Substitutions in a minibinder against a bacterial exonuclease

The target is a bacterial exonuclease, possibly one domain of it: MEAYLDIETTSLLNCGGIITVIGIYITDGIEEKFIQLIGEEVTGDNLLKALEGVEIIYTYNGSEFDLPFIKEYIGIALADYFKHIDLKHDCWRKNLFGGLKKVEKTLGIERKTKGIDGIKAIELWGRYKNFKDEEALKTLLEYNKEDVMNLKKIKEILCK

The starting design is a 63-residue minibinder: MLEEFERFARSLDRKELEELLEYFYREFQAVDKALAGNPKAWDKGMKLMREILKIIEDAIEDL

Predicted structure:
Amino acid sequence: MEAYLDIETTSLLNCGGIITVIGIYITDGIEEKFIQLIGEEVTGDNLLKALEGVEIIYTYNGSEFDLPFIKEYIGIALADYFKHIDLKHDCWRKNLFGGLKKVEKTLGIERKTKGIDGIKAIELWGRYKNFKDEEALKTLLEYNKEDVMNLKKIKEILCK
Amino acid sequence: MLEEFERFARSLDRKELEELLEYFYREFQAVDKALAGNPKAWDKGMKLMREILKIIEDAIEDL
Repeated sequence: MEAYLDIETTSLLNCGGIITVIGIYITDGIEEKFIQLIGEEVTGDNLLKALEGVEIIYTYNGSEFDLPFIKEYIGIALADYFKHIDLKHDCWRKNLFGGLKKVEKTLGIERKTKGIDGIKAIELWGRYKNFKDEEALKTLLEYNKEDVMNLKKIKEILCK
Repeated sequence: MLEEFERFARSLDRKELEELLEYFYREFQAVDKALAGNPKAWDKGMKLMREILKIIEDAIEDL
């Protein structure tokens, strides 16, 4: 089984933030599952349970961001349990540079969650937390899911 | 005002821009906390913080 993972946070690494969402797409080529850990659900036990049976985790820039943040915030070094492939490096070998959205644009991957980036994602969580804005949470979850699913699309393109 | 900030940001090197980015991410969290009791002020403060962070990120990307 392989997994595609992306986190949402309230800050950069080492800036006193938290992880707000962990999105995980899991497949063995036949069956597939999508899981989101949200707010208080973001725990070490829930993360390891969600990844049970996974051999390889794919991220984009997760070597520099997602994995260190998970280690700092919830105390799990995922690379100690799973093989990790950071698709940013595979993109570099194909002369695809920049952030995830730039790579998506170059590869012709269209986004439904237009006008949303990591900074806006922090605001959406703040609206949900401070003002119980359920639509903001829904939008954040859709954005996170699209990021996760686009990792799968990128991996499929790069493996052709 | 933001035009002047943008000119300042674009005069900085990568290390200075990364330090500025960290500073404004902390300010973003502080504004969120300080204004949480006032939705109108919160919206205005968060909009300003997003614009500032976007300027810094664009300057880093354009290096």

The site has two parts: target loops spanning Thr10 to Gly17, and a largely helical stretch from target Asp117 to Phe131. The latter mixes hydrophobic Ile119, Ile122 and Phe131 with charged Lys120, Glu123, Arg127 and Lys129. The binder's second helix touches both parts, while its third lies along the helical stretch.

Every structure and outcome here is computed, and none comes from measurement. Each trial alters the working design, meaning the best so far, and is compared with it. Substitutions always refer to the binder.

Trial 1. The p.Glu22Gln variant, modelled with the target, seemingly binds no differently. Glutamine rests against target Cys15 just as glutamate does, suggesting that this contact needs no negative charge. Glu22 stays.

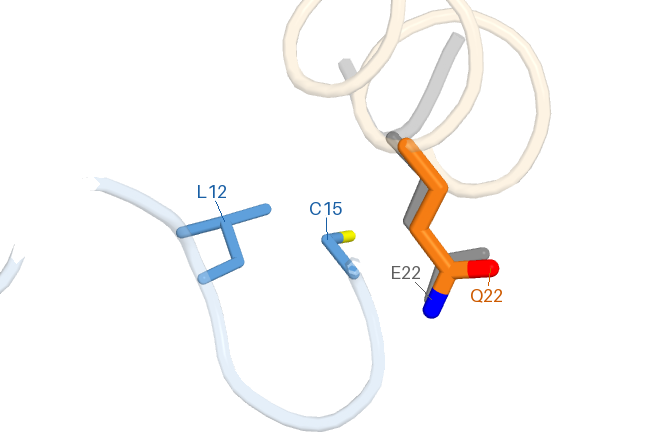
The p.Glu22Gln substitution near target Leu12 and Cys15, with the old side chain gray, the new one orange and target residues blue. Each close-up shows one of several predicted models, with close polar atoms joined by dashes; the text goes by what most predictions agree on, which may be fewer bonds.

Trial 2. The model says p.Tyr25Val/p.Gln29His/p.Leu53Phe greatly weakens the interface. Originally, Tyr25 lies against target Ser11, Leu12 and Ile122, Gln29 grazes the target loops, and Leu53 meets target Ile119. The variant has no reliable placement, so its contacts are unknown. Valine may be too short to replace the tyrosine ring, but the three effects cannot be separated.

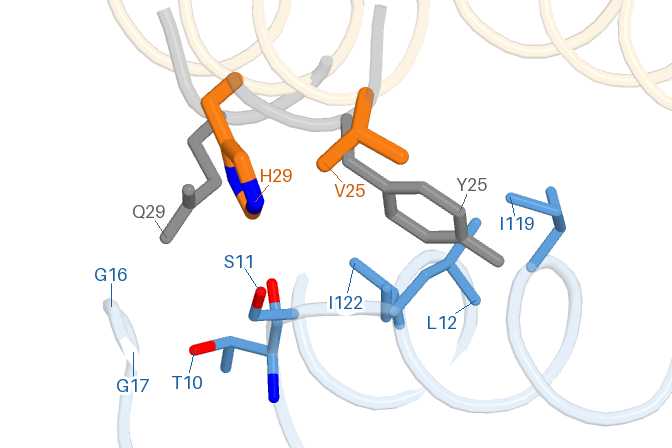
The p.Tyr25Val/p.Gln29His substitutions with target Ser11, Leu12, Gly16 and Ile122.

Trial 3. In the p.Leu21Thr/p.Ala36Gln/p.Arg50Asn variant, the predicted hold on the target is much weaker. Leu21 normally touches target Leu12, and Ala36 touches target Asn130. Arg50 lies along target Ile119 and Lys120 and forms a salt bridge with target Glu123, which short, neutral asparagine cannot do. With no dependable model of the complex, that is only one possible cause.

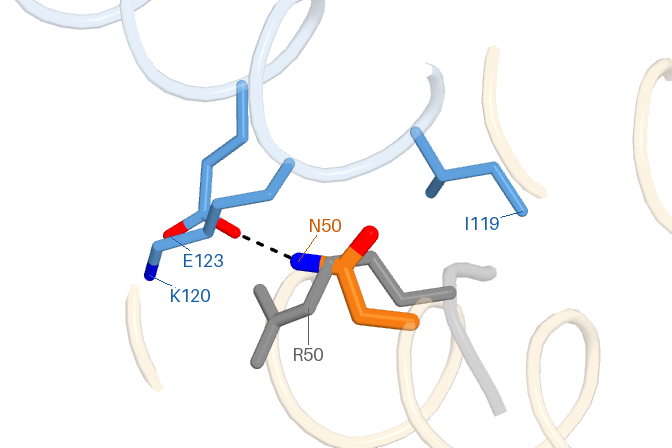
The p.Arg50Asn substitution with target Ile119, Lys120 and Glu123.

Trial 4. Carrying p.Phe28His/p.Ala36Leu/p.Leu53Glu, the binder is predicted to bind far more weakly than the working design. Phe28 and Leu53 together cover target Ile119, and Phe28 also reaches target Ile122. Polar replacements plausibly suit this hydrophobic patch poorly, though the larger residue 36, beside target Asn130, may contribute. The variant's position is too uncertain to tell.

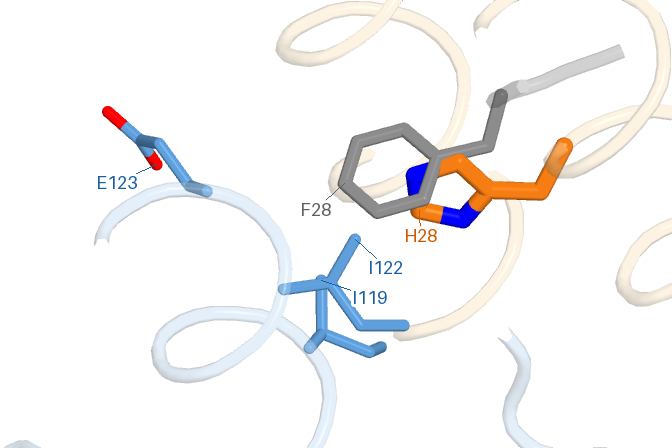
The p.Phe28His substitution with target Ile119, Ile122 and Glu123.

Trial 5. A first look at p.Tyr25Gln predicts serious harm to binding. Glutamine keeps contact with target Ser11 and hydrogen-bonds to the backbone of target Thr10 and Leu12, but gives up the ring's packing against target Leu12 and Ile122. Binder Leu21, Glu22 and Arg26 also lose their loop contacts, with Glu22 moving to target Leu13. The new hydrogen bonds apparently cannot repay the lost packing.

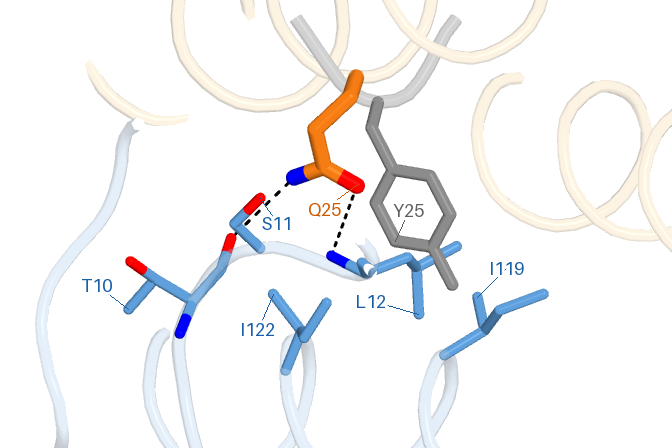
The p.Tyr25Gln substitution with target Thr10, Ser11, Leu12 and Ile122.

Trial 6. The predicted binding call for p.Tyr25Ile is a large loss. Isoleucine still meets target Ser11 and Leu12 but misses Ile122. Binder Arg26 leaves target Cys15, and Arg50 stops packing against target Glu123. Hydrophobicity alone seems insufficient: tyrosine probably matters because it spans both parts of the site.

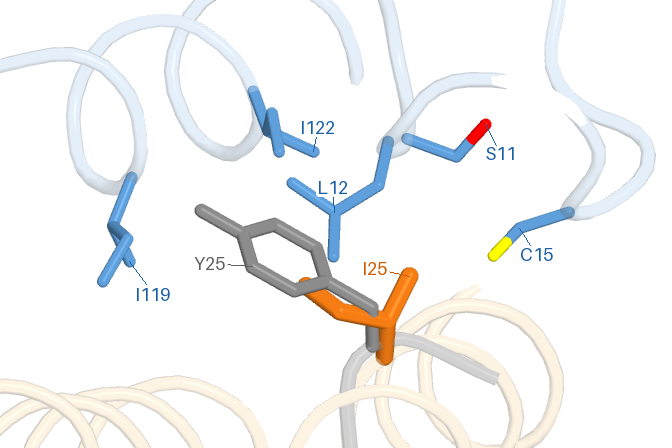
The p.Tyr25Ile substitution with target Ser11, Leu12 and Ile122.

Trial 7. The p.Arg26Glu/p.Gln29Asn/p.Asp43Trp variant, modelled with the target, is seemingly a far weaker binder. It reverses the charge beside target Cys15, shortens a side chain near the loops, and removes the acid that pairs with target Arg127. No credible bound arrangement emerges to show which matters most.

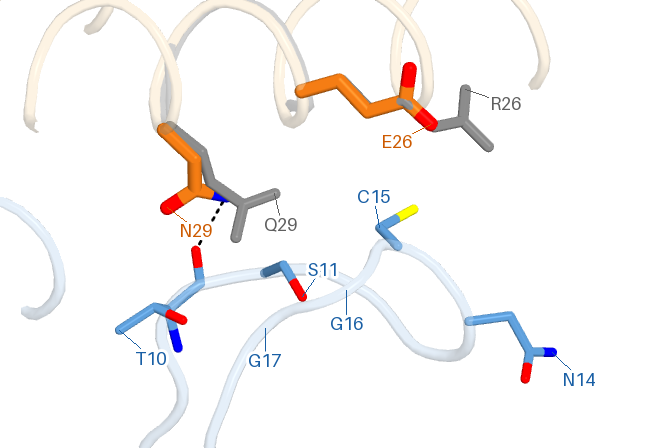
The p.Arg26Glu/p.Gln29Asn substitutions with target Ser11, Asn14, Cys15 and Gly16.

Trial 8. The model says p.Pro39Glu strengthens the interface. Near the start of the third helix, glutamate keeps proline's contact with target Phe131 and adds a salt bridge to target Arg127, already a partner of binder Asp43. That added pairing probably explains the gain, despite Arg50 losing its packing against target Glu123. This becomes the working design. In it, binder Arg26 also hydrogen-bonds to the backbone of target Asn14, and Gln29 to target Ser11 and the Cys15 backbone.

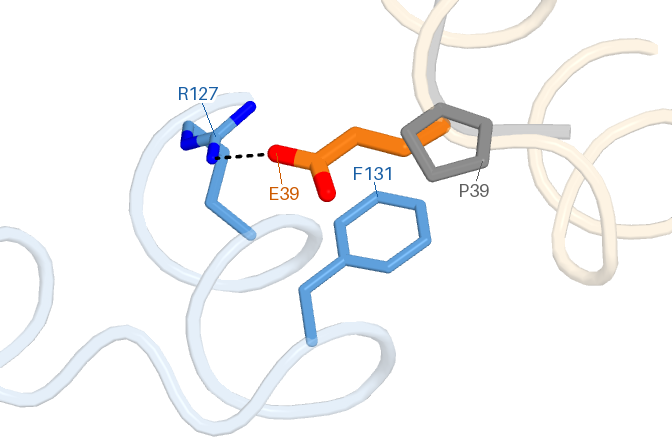
The p.Pro39Glu substitution with target Arg127 and Phe131.

Trial 9. In the p.Asp32Asn variant, the predicted hold is essentially unchanged. Asparagine preserves the hydrogen bond to target Asn130 and adds one involving backbone. Binder Phe28 gains contact with target Glu123, while Glu22 and Arg26 slip off the loops. Hydrogen bonding may matter more than charge here. Asp32 stays.

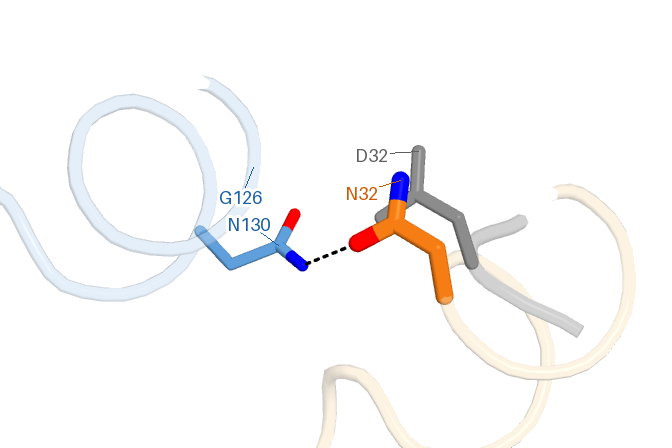
The p.Asp32Asn substitution with target Gly126 and Asn130.

Trial 10. Carrying p.Arg26His/p.Asp43Glu/p.Glu57Gly, the binder is expected to bind more weakly than the working design. His26 still touches target Cys15 and hydrogen-bonds to its backbone instead of Asn14's. Glu43 keeps the salt bridge to target Arg127. Gly57 loses contact with target Ile119, and glycine tends to destabilize helices, making it a plausible but unproven cause.

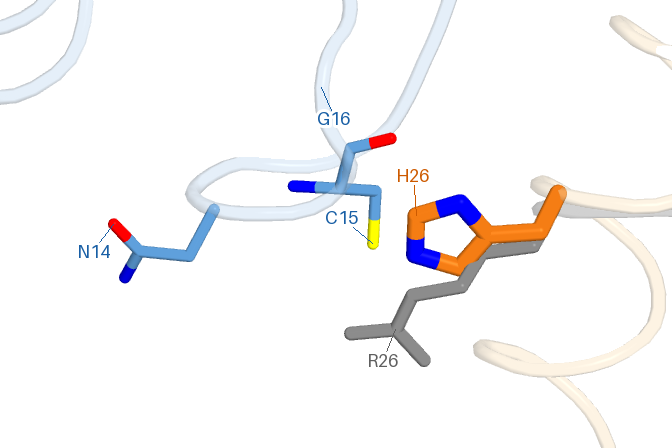
The p.Arg26His substitution with target Asn14, Cys15 and Gly16.

Trial 11. A first look at p.Glu22Phe/p.Trp42Asn/p.Glu57Val predicts a steep drop in binding. Trp42 normally lies across target Glu123, Gly126, Arg127 and Phe131, where glycine leaves room for a broad ring. Asparagine could hardly cover that surface. However, the residues facing target Cys15 and Ile119 change too, and the variant cannot be placed with confidence.

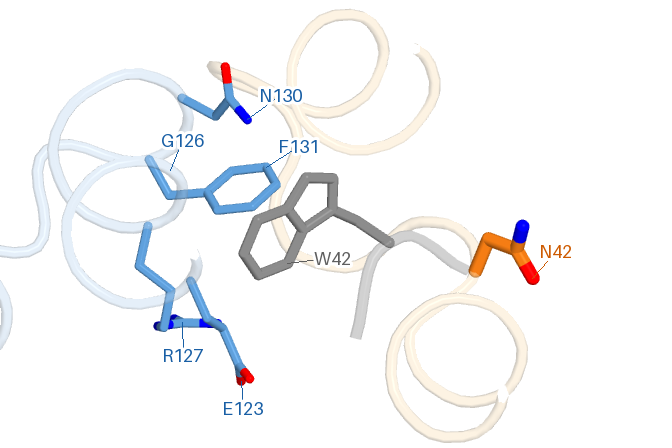
The p.Trp42Asn substitution, laid onto the working design's pose, with target Glu123, Gly126, Arg127 and Phe131.

Trial 12. The predicted binding call for p.Phe28Val/p.Arg50Tyr/p.Glu57Leu is a large loss. Val28 no longer reaches target Ile119 or Ile122. Tyr50 lies against target Ile119 and Glu123, but trades the salt bridge for a hydrogen bond to the Glu123 backbone. Leu57 keeps its contact with target Ile119, while the binder's loop contacts rearrange. Lost hydrophobic cover and lost charge pairing could both contribute.

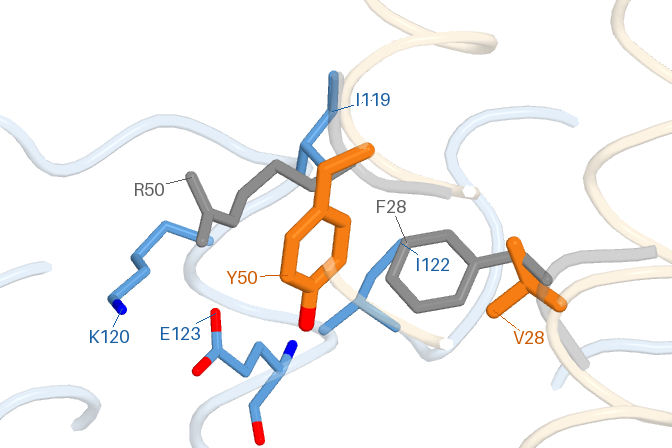
The p.Phe28Val/p.Arg50Tyr substitutions with target Ile119, Ile122 and Glu123.

Trial 13. The p.Lys54Asn variant, modelled with the target, seemingly binds about as well as the working design. Both side chains only brush target Asp117 and Ile119, so there is probably little to lose. Elsewhere, binder Phe28 gains target Glu123 and Arg26 leaves the loops. Lys54 stays.

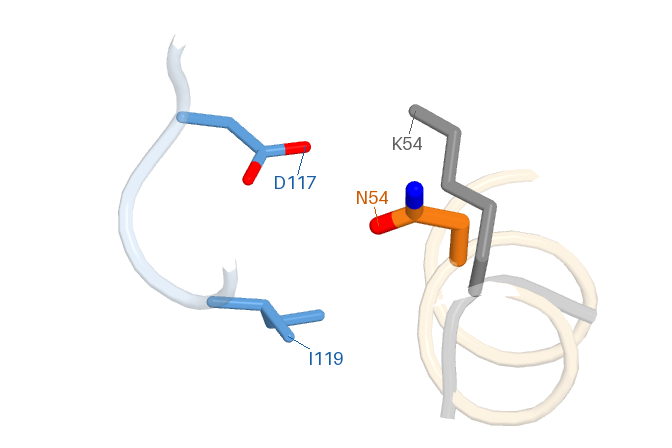
The p.Lys54Asn substitution with target Asp117 and Ile119.

Trial 14. The model says p.Asp32Asn/p.Ala36Phe/p.Glu39Phe severely weakens the interface. Asn32 is tolerated alone, which points toward the phenylalanines. One may crowd target Asn130, and the other removes a salt bridge to target Arg127. Neither explanation can be checked, since the modelled placement is unreliable.

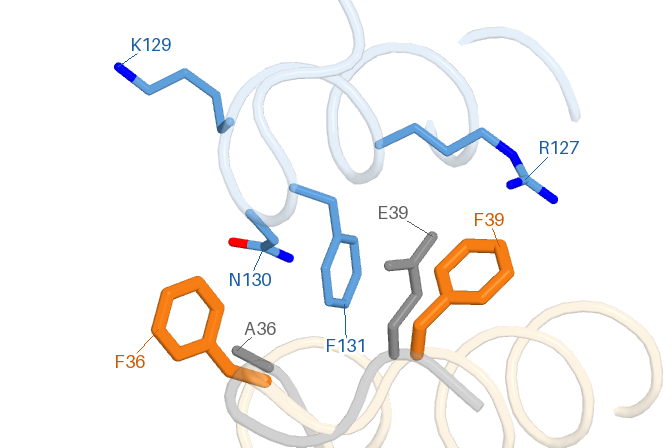
The p.Ala36Phe/p.Glu39Phe substitutions with target Arg127, Asn130 and Phe131.

Trial 15. In the p.Gln29Asn/p.Ala36Ile/p.Arg50Asn variant, the predicted hold is far weaker, and no trustworthy complex emerges. Shortening residue 29 may break its hydrogen bonds to target Ser11 and Cys15, and Asn50 cannot form a salt bridge with target Glu123. Every enlargement of Ala36, beside target Asn130, has accompanied a large loss, though always alongside other substitutions.

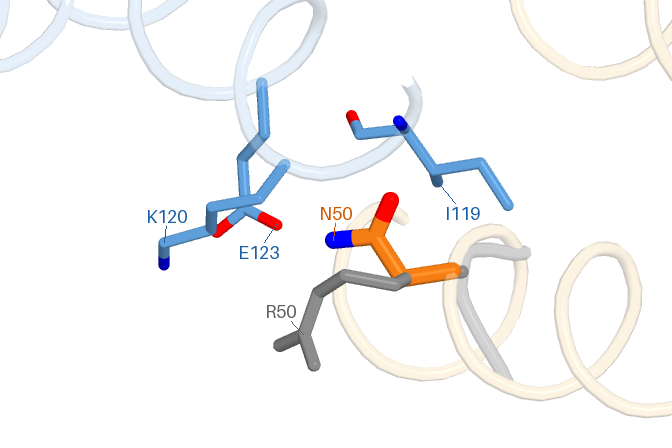
The p.Arg50Asn substitution, laid onto the working design's pose, with target Ile119, Lys120 and Glu123.

Trial 16. Carrying p.Tyr25His/p.Phe28Ile/p.Gln29Arg, the binder is predicted to be much weaker than the working design. His25 touches target Ser11, Leu12 and Leu13 but misses Ile122, which Ile28 only skims. Arg29 keeps the hydrogen bond to the target Cys15 backbone but loses that to Ser11, and binder Leu21 and Arg26 lose their loop contacts. Uncovering target Ile122 again looks costly, although nothing isolates it here.

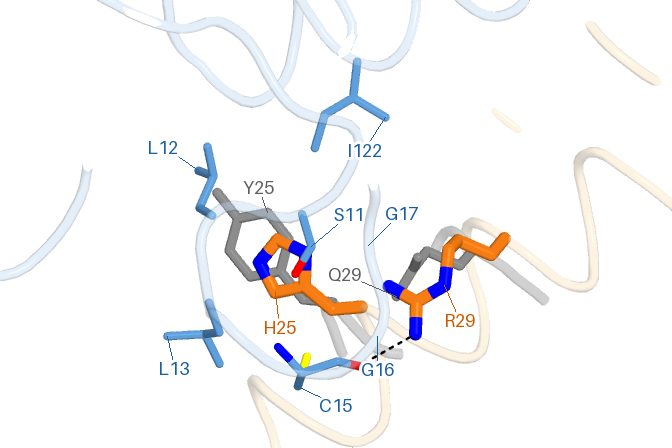
The p.Tyr25His/p.Gln29Arg substitutions with target Ser11, Leu12, Cys15 and Ile122.

Trial 17. A first look at p.Arg7Ala/p.Phe28Met/p.Lys54Arg predicts better binding. Met28 gives up target Ile119 but, unlike valine or isoleucine, stays packed against Ile122. Arg54 turns a glancing contact into a salt bridge with target Asp117. Residue 7, in the first helix, has no lasting target contact in either form. The salt bridge is a plausible source of the gain, but credit cannot be divided. All three enter the working design.

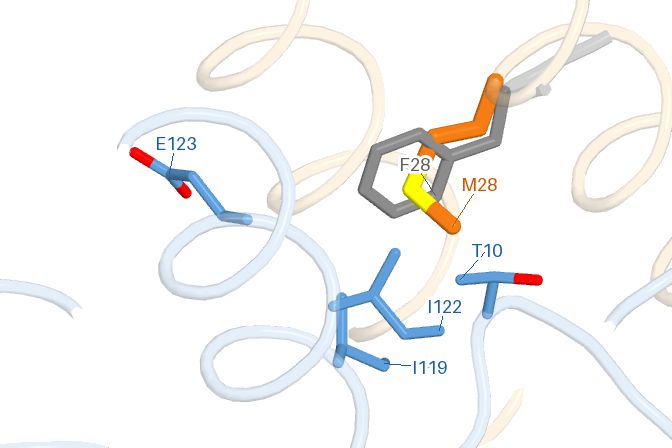
The p.Phe28Met substitution with target Ile119, Ile122 and Glu123.

Trial 18. The predicted binding call for p.Met1Gly/p.Gln29Met/p.Arg54Tyr is a gain. Met29 replaces hydrogen bonds with packing against target Ser11, Cys15 and Gly16. Tyr54 trades the salt bridge for a hydrogen bond to target Asp117, and rests on both Asp117 and Ile119. Binder Arg50 packs against target Glu123 again, Glu57 leaves target Ile119, and residue 1 remains without steady contact. Broader packing may explain the result, though no substitution is isolated. All three are kept.

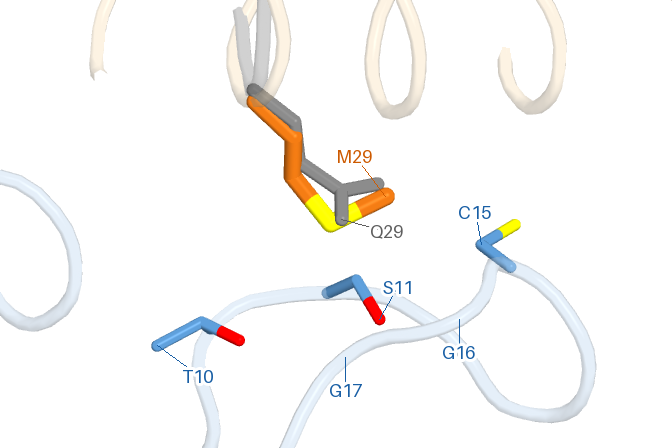
The p.Gln29Met substitution with target Ser11, Cys15 and Gly16.

The best design overall is that of trial 18, which differs from the start by p.Met1Gly/p.Arg7Ala/p.Phe28Met/p.Gln29Met/p.Pro39Glu/p.Lys54Tyr. Its interface is modelled with confidence, and its predicted binding is far better than the starting design's.

Its sequence is: GLEEFEAFARSLDRKELEELLEYFYREMMAVDKALAGNEKAWDKGMKLMREILYIIEDAIEDL

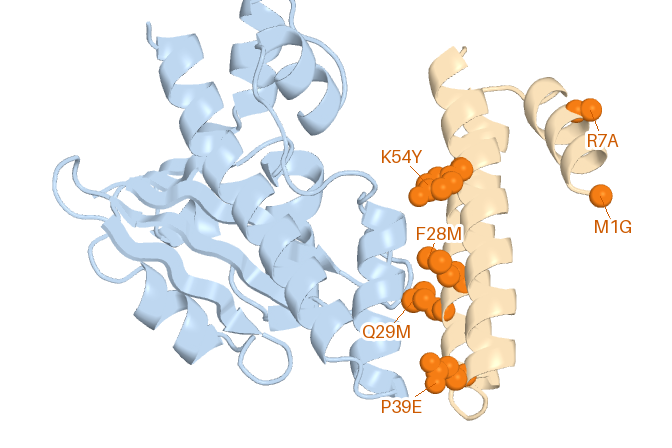
The whole final complex, with the target pale blue, the binder pale orange and side chains that differ from the start as orange spheres.

The predictions favor a binder that joins both parts of the site. The clearest evidence is for Tyr25, which spans target Leu12 and Ile122, and for Glu39, which joins Asp43 in pairing with target Arg127.

With less certainty, since these positions changed only in groups, they favor a long hydrophobic side chain at 28 for target Ile122, methionine at 29 against the loops, and Trp42 over target Gly126. They also favor Arg50 opposite target Glu123, Leu53 on target Ile119, and a small residue at 36. Position 54 appears best filled by a side chain that reaches target Asp117, with tyrosine also covering Ile119. Positions 22 and 32 accept an acid or its amide.

The predictions argue against shrinking the side chains at 25, 42 and 50, placing short branched ones at 28, adding bulk at 36, and setting polar groups at 28 and 53 against the target's isoleucines.